Designing a minibinder against a Peptostreptococcaceae nitroreductase domain

The target is a nitroreductase domain-containing protein from Peptostreptococcaceae, possibly a single domain of the full protein.

Target sequence: MIKDLVKRSRSYRVFDENYKLDRKDLVELIDLTRFCPCGKNGQYLRFIPIYKEEVLKQIYPYLAWAAYLKDWSGPVEGERPTGIILVVSKEGSLTDPILACDMGIASQAIMLGAVEKNLGGCMIRALNRKKIAEVLNLSDDYIIHIALAIGKPAQEVIVEDIHEGDDVKYWMDDDKTHHVPKIVLHELIVE

The binder is a 63-residue minibinder that starts as: REFTPEEQQYIEDSIEEIQEEAKRRGIGGIDERIEKRLAFAKTFDDYEEVLMMLRDLVLIDFS

Computed backbone of the complex, before any changes:
């Protein structure tokens, strides 16, 4: 049950752009965040669902993808995510440790919910905040923390077992199969 | 194109930081990505936003 969802919740970067998402799809995912723990129960995070094709097209250029894939600059037309959830707040800063924890918890809940619906996503911190805010006519009061790209995955992602000290860099094959190294369980446990 | 000395120093320091961190992490192609993303930046604010985005790319990349 939960282990299957977590194993299937990969950072997908290639999607079926013909699989459209609507506001209800994204709002159902955002609903999960109400039940997440957050620092001091402050509930500082807010969420912007983006699903309209004309808006998505204006945002895609302002996302940066996959640091380790030097020859790949992100999904092309036909492979792009069909939903984006922006995680924002009116207070705090990009370096606020409470908001960083809250953001991680809420974002993972959304991604697990997406996998349960046979969707998938990618958490993208590398984004042009000013340009995205301009596209959305978003008030200067909001801080954009992270973008959650969501869609129907059109990419196989394989977890590769490695040991501590091994190369942790992910890579992508010519057929867009993605490989992610993960340290074996017994080496994550401090005895 | 004409930035204050402080703005120019920020740009130069940010590029150097991104390059050093990319090298430390084994991230290839960073110079090309910097050049491509900055190609359309006109104002200092444009540069600052692109450099912040690239800094996040080399430092925080969920997988």
């Amino acid at each position: 049950m939960i282990k299957d969802l977590v194993k299937r919740s990969r950072s997908y970067r290639v999607f079926d752009e013909n699989y459209k998402l609507d506001r209800k799809d994204l709002v159902e995912l955002i609903d999960l965040t109400r039940f997440c723990p957050c620092g001091k129960n402050g509930q500082y995070l807010r969420f912007i669902p983006i699903y309209k094709e004309e808006v998505l097209k204006q945002i895609y250029p302002y996302l940066a993808w996959a640091a380790y894939l030097k020859d790949w600059s992100g999904p092309v037309e036909g492979e792009r995510p069909t939903g984006i959830i922006l995680v924002v707040s009116k207070e705090g800063s990009l370096t606020d440790p409470i908001l960083a924890c809250d953001m991680g918890i809420a974002s993972q809940a959304i991604m697990l919910g997406a996998v349960e619906k046979n969707l998938g996503g990618c958490m993208i911190r590398a984004l042009n905040r000013k340009k995205i805010a301009e596209v959305l006519n978003l008030s200067d009061d909001y801080i954009i923390h992270i973008a959650l790209a969501i869609g129907k995955p059109a990419q196989e992602v394989i977890v590769e077992d490695i040991h501590e000290g091994d190369d942790v860099k992910y890579w992508m094959d010519d057929d867009k199969t993605h490989h992610v190294p993960k340290i074996v369980l017994h080496e994550l446990i401090v005895e | 194109r004409e930035f204050t000395p402080e703005e120019q120093q920020y740009i130069e320091d940010s590029i150097e930081e991104i390059q050093e961190e990319a090298k430390r992490r084994g991230i290839g192609g960073i110079d090309e990505r910097i050049e491509k993303r900055l190609a359309f930046a006109k104002t200092f604010d444009d540069y600052e936003e692109v450099l912040m985005m690239l800094r996040d790319l080399v430092l925080i990349d969920f997988s």

The site on the target includes a loop from Pro61 to Ser73, a stretch from Met123 to Lys131 rich in basic residues, and a patch around Arg13 and Tyr170. Nothing here is measured: the structures are predictions, and every binding outcome is inferred from them. Mutations are always in the binder, and each variant is compared with the parent sequence, the best design so far.

Problem: What happens if we mutate arginine 33 to tyrosine and leucine 57 to isoleucine?

Solution: The variant is a far poorer predicted binder and is discarded. In the parent, Arg33 on helix 2 hydrogen-bonds to the backbone of target Ala67 and Leu69, while Leu57 on helix 3 rests against target Ala64, Ala67 and Ala126. The variant has no reliable pose, so we cannot tell which mutation matters more.

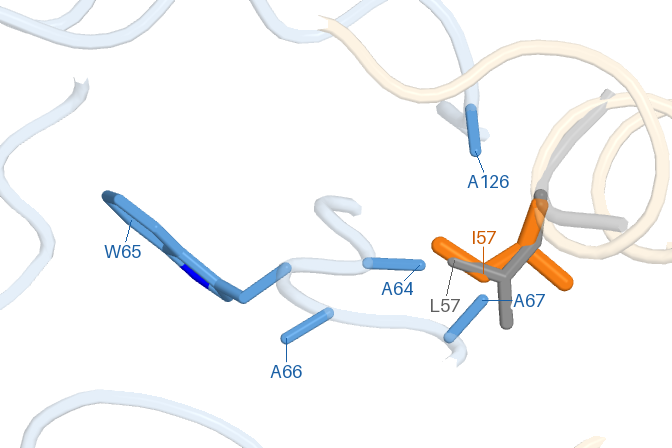
Leucine 57 to isoleucine near target Ala64, Ala67 and Ala126, with the old side chain gray, the new one orange and target residues blue. Each close-up shows one of several predicted models, with close polar atoms joined by dashes; the text counts only contacts that most of the models share.

Problem: How about methionine 53 to glutamate with aspartate 61 to glutamate?

Solution: This pair is predicted to weaken binding, so the parent stays. Glu53, on helix 3, keeps methionine's contacts with target Ala64, Ala126 and Leu127 but loses Asn128. Glu61, in the binder's tail, retains the salt bridge to target Arg13 while its packing shifts from Ala67 to Ala66. A charge among nonpolar neighbors at position 53 is a plausible cost.

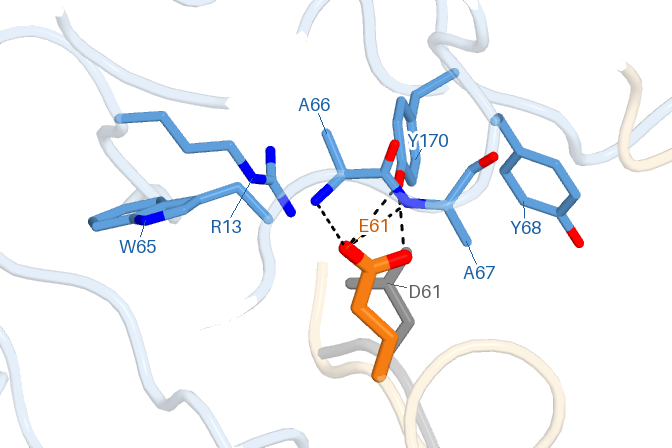
Aspartate 61 to glutamate near target Arg13, Ala66, Ala67 and Tyr170.

Problem: What follows from arginine 37 to leucine, aspartate 56 to glutamate and phenylalanine 62 to proline?

Solution: The combination is computed to be unfavorable and is dropped. The parent's Arg37, on helix 2, hydrogen-bonds to the backbone of target Pro61 and Leu63. Its Asp56 pairs with target Arg125 and Arg129, and its Phe62 backbone bonds to target Ser11 and Arg13. The variant's placement is uncertain, but leucine's side chain cannot hydrogen-bond and proline lacks a backbone NH.

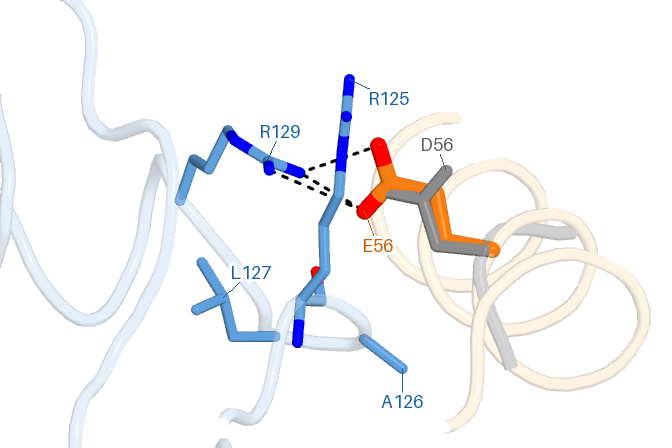
Aspartate 56 to glutamate near target Arg125 and Arg129.

Problem: Suppose we change isoleucine 27 to tyrosine and aspartate 61 to serine?

Solution: Binding is predicted to diminish sharply, and we keep the parent. There, loop residue Ile27 lies against target Ala67 and Tyr68, and Asp61 binds target Arg13 and Tyr170. No dependable arrangement emerges for the variant. Serine removes a charge, and tyrosine may be too bulky.

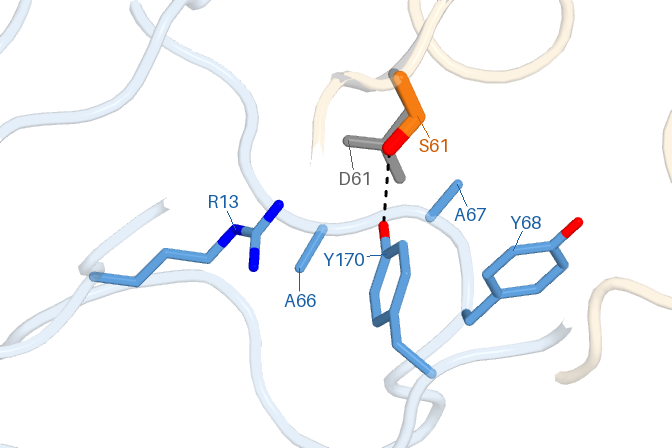
Aspartate 61 to serine near target Arg13, Ala67 and Tyr170.

Problem: What about leucine 57 to valine and aspartate 61 to leucine?

Solution: These are predicted to be strongly deleterious and are set aside. The model cannot place this binder with confidence. Valine may fall short of the target alanines that Leu57 reaches, and leucine cannot replace the polar bonds of Asp61.

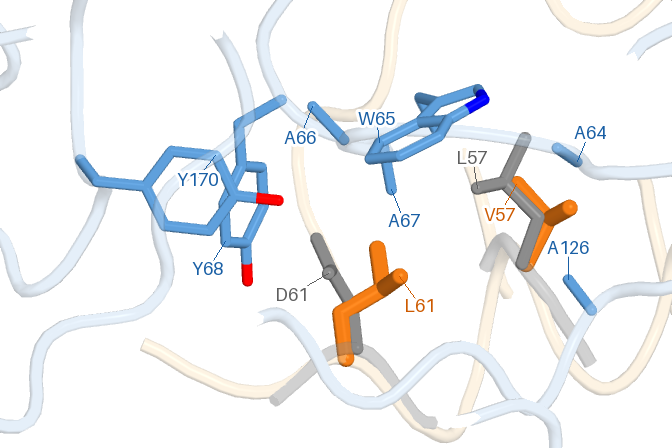
Leucine 57 to valine and aspartate 61 to leucine near target Ala64, Ala67, Ala126 and Tyr170.

Problem: How does the binder fare with arginine 37 to phenylalanine and phenylalanine 62 to isoleucine?

Solution: It is a much poorer predicted binder, so the parent stands. Again the pose is unresolved. A phenyl ring cannot make Arg37's hydrogen bonds, and isoleucine offers less surface than Phe62, which sits against target Met123 and Ile146.

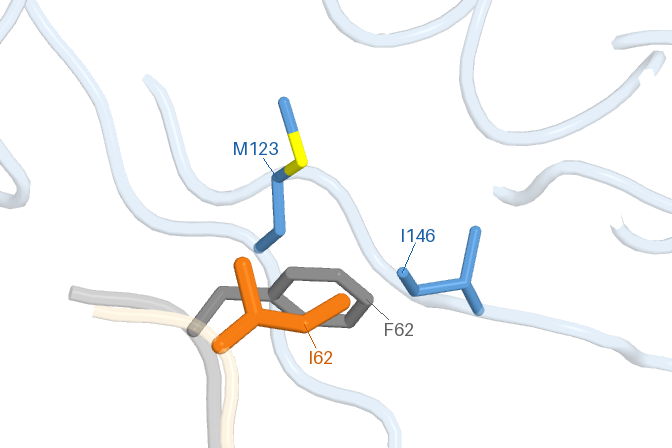
Phenylalanine 62 to isoleucine near target Met123 and Ile146.

Problem: What if we combine isoleucine 27 to valine, glutamate 49 to asparagine and phenylalanine 62 to isoleucine?

Solution: The variant is a better predicted binder and becomes the parent. Val27 still touches target Ala67 and Tyr68. Asn49, on helix 3, keeps the bond to the backbone of target Lys130 but not Arg129. Ile62 holds target Met123 and loses Ile146. Binder Asp45 gains packing on target Lys130, while binder Asp61 loses its salt bridge. These contacts do not explain the gain. Since Ile62 is tolerated here, the loss of Arg37 probably accounts for the previous result.

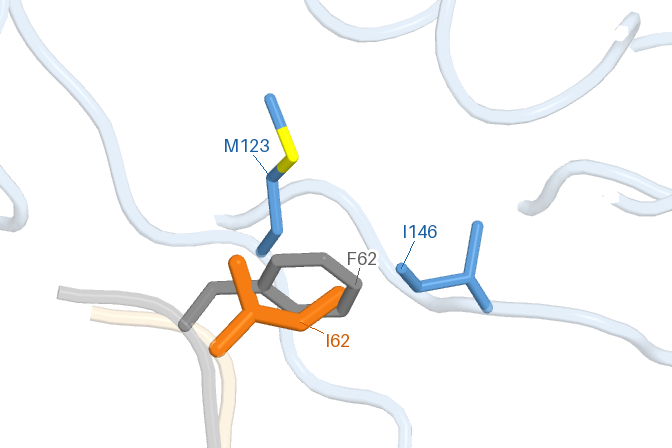
Phenylalanine 62 to isoleucine beside target Met123 and Ile146.

Problem: What do glycine 28 to glutamate and serine 63 to aspartate do?

Solution: Together they are predicted to strengthen binding, and both join the parent. Gly28 only grazes the target, whereas Glu28 rests on target Lys70. At the C-terminus, Asp63 turns serine's hydrogen bond with target Arg13 into a salt bridge, bonds to His178 and Lys182, and adds packing on Ser11 and Val180. Binder Arg33 also trades the backbone of target Ala67 for that of Trp65, Ala66 and Trp72. Both new acids lie near basic residues, so either may contribute.

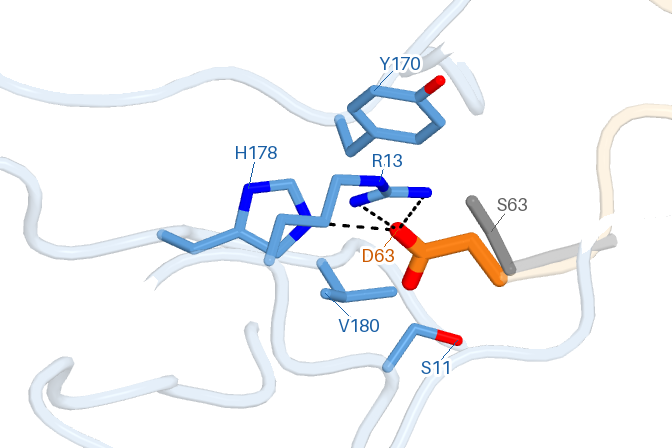
Serine 63 to aspartate near target Ser11, Arg13, Tyr170, His178 and Val180.

Problem: Where do aspartate 56 to leucine and leucine 57 to phenylalanine take us?

Solution: They are computed to be highly unfavorable and are not kept. Leu56 still lies against target Arg125 and Ala126 but forfeits the salt bridge to Arg129. Phe57 exchanges target Trp65 for Ala66, and binder Arg33 loses its bonds to both. The ring may crowd that loop.

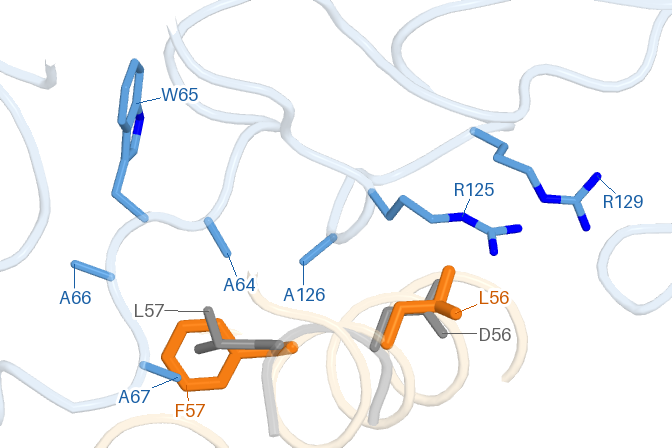
Aspartate 56 to leucine and leucine 57 to phenylalanine near target Trp65, Ala66, Arg125 and Arg129.

Problem: What is the effect of arginine 33 to isoleucine with isoleucine 62 to leucine?

Solution: Predicted binding weakens greatly, leaving the parent in place. Arg33 bonds to the backbone of target Trp65, Ala66, Leu69 and Trp72, whereas Ile33 makes no lasting contact. Leu62 keeps target Met123 and adds a backbone bond to Arg13, so the missing arginine is the likelier cause.

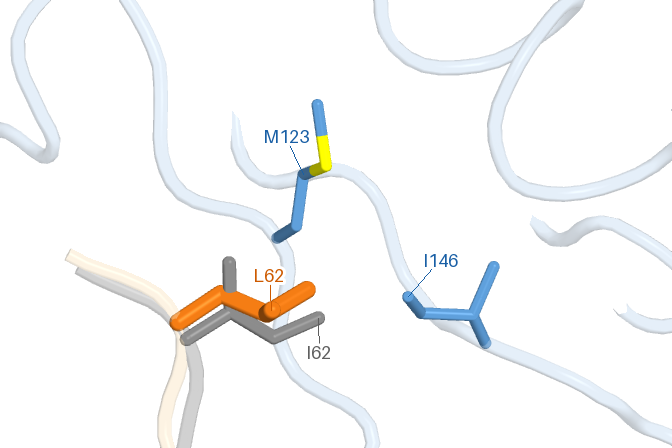
Isoleucine 62 to leucine near target Met123 and Ile146.

Problem: And aspartate 45 to tyrosine with methionine 53 to histidine?

Solution: This variant is a far poorer predicted binder, and we discard it. No trustworthy pose is found. Tyrosine cannot form the salt bridge from Asp45 on helix 3 to target Lys130, and a rigid, polar histidine may fit badly where Met53 meets target Ala64 and Leu127.

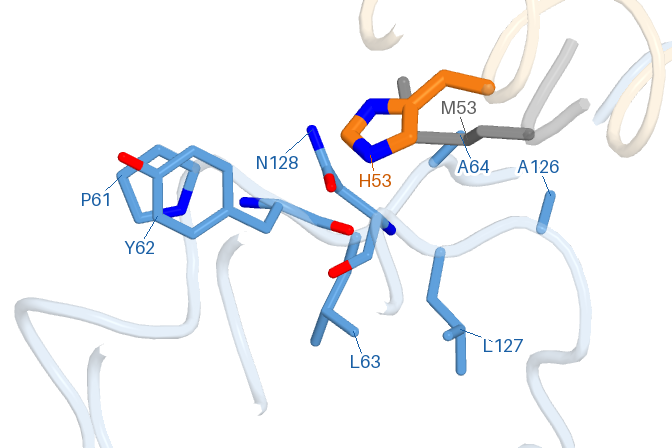
Methionine 53 to histidine near target Ala64, Ala126, Leu127 and Asn128.

Problem: What comes of arginine 33 to methionine, valine 50 to tyrosine and methionine 53 to tryptophan?

Solution: The set is predicted to be severely deleterious and is dropped. Met33 merely brushes the target, and Tyr50, like valine, hardly reaches target Asn128. Trp53 adds contacts with target Tyr62 and Leu63 and a bond to the Ala126 backbone, but binder Arg37 loses its hold on that same Leu63 loop. The extra packing apparently cannot repay the loss of both arginines' bonds.

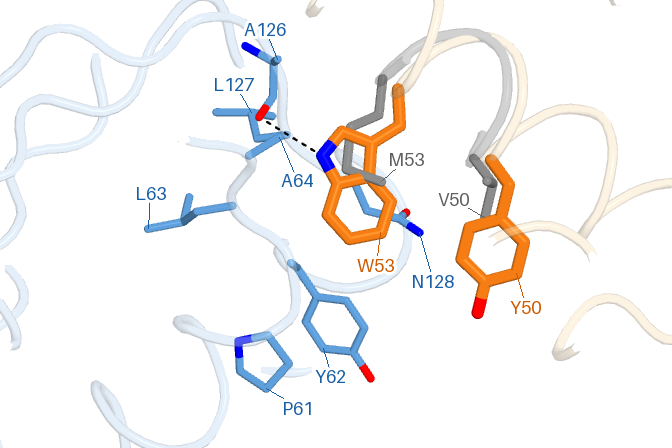
Valine 50 to tyrosine and methionine 53 to tryptophan near target Tyr62, Leu63, Ala126 and Asn128.

Problem: How about glutamate 28 to aspartate, arginine 37 to isoleucine and leucine 57 to histidine?

Solution: They are predicted to diminish binding greatly, so the parent is unchanged. Asp28 stays on target Lys70, but Ile37 has no stable contact, and His57 loses target Trp65 and Ala126. Binder Asp46 also loses its salt bridge to target Lys131. New bonds to target Ser73 and Asn128 seem insufficient compensation.

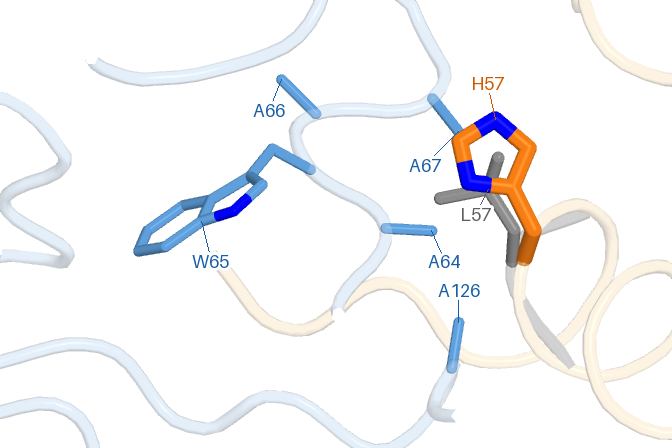
Leucine 57 to histidine near target Ala64, Trp65, Ala67 and Ala126.

Problem: What happens with valine 27 to alanine and methionine 53 to asparagine?

Solution: The pair is computed to be very unfavorable and is not carried forward. The binder's position is uncertain. Both side chains shrink, probably weakening the packing of Val27 on target Tyr68 and of Met53 on target Ala126 and Leu127.

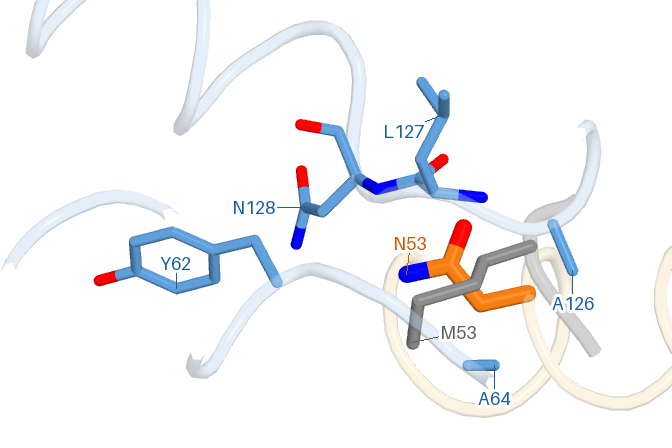
Methionine 53 to asparagine near target Ala64, Ala126, Leu127 and Asn128.

Problem: What do we get from arginine 25 to tyrosine and isoleucine 60 to phenylalanine?

Solution: These mutations are predicted to boost binding, and the variant becomes the parent. Tyr25, on helix 1, only skims target Tyr68 and Lys169, as arginine does. Phe60, on helix 3, lies against target Arg125 as isoleucine does, and binder Asp61 loses its bond to the target Ala67 backbone. The contacts leave the gain unexplained, although an aromatic ring can pair favorably with arginine.

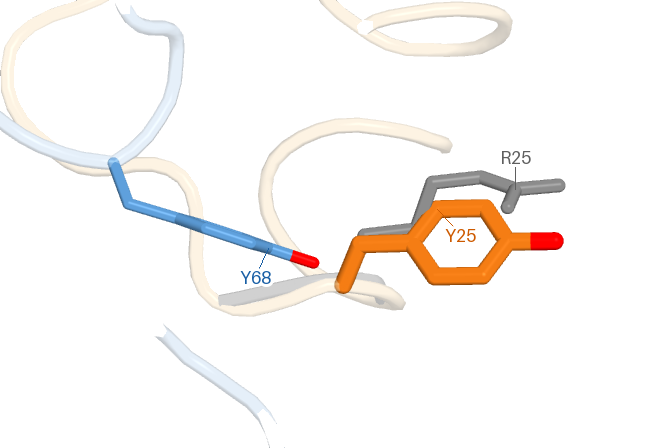
Arginine 25 to tyrosine near target Tyr68.

This variant is the best overall, a far better predicted binder than the start, with a confidently modelled interface. It carries Tyr25, Val27, Glu28, Asn49, Phe60, Ile62 and Asp63.

Final sequence: REFTPEEQQYIEDSIEEIQEEAKRYGVEGIDERIEKRLAFAKTFDDYENVLMMLRDLVLFDID

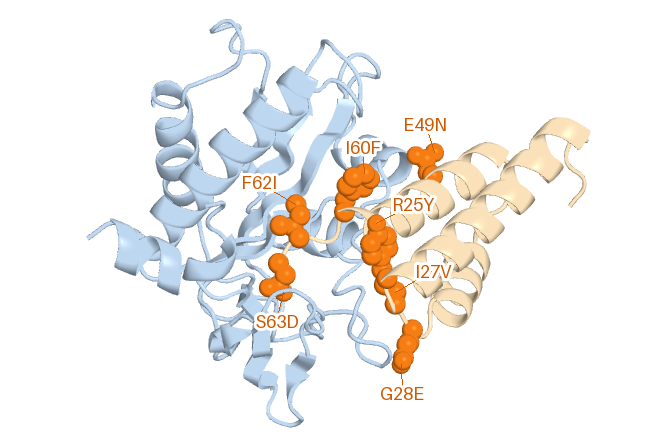
The final complex, with the target pale blue, the binder pale orange and side chains that differ from the start as orange spheres.

What does this target want? Mutations always come in groups here, so each preference is an inference. The predictions favor arginines at binder positions 33 and 37, donating hydrogen bonds to the backbone of the target's Pro61 to Trp72 loop. They favor flexible, nonpolar Met53 and Leu57 against target Ala64 and Ala126, with valine at 27, an aromatic ring at 60 and isoleucine at 62 packing around them.

The predictions also favor binder acids facing the target's basic residues: Glu28 by Lys70, Asp45 and Asp46 by Lys130 and Lys131, Asp56 by Arg125 and Arg129, and Asp61 and Asp63 by Arg13. Neutral asparagine suffices at binder position 49. They disfavor replacing either arginine with a hydrophobic residue, removing the charge at 45, 56 or 61, putting polar or bulky side chains at 53, and using beta-branched or ring-bearing ones at 57.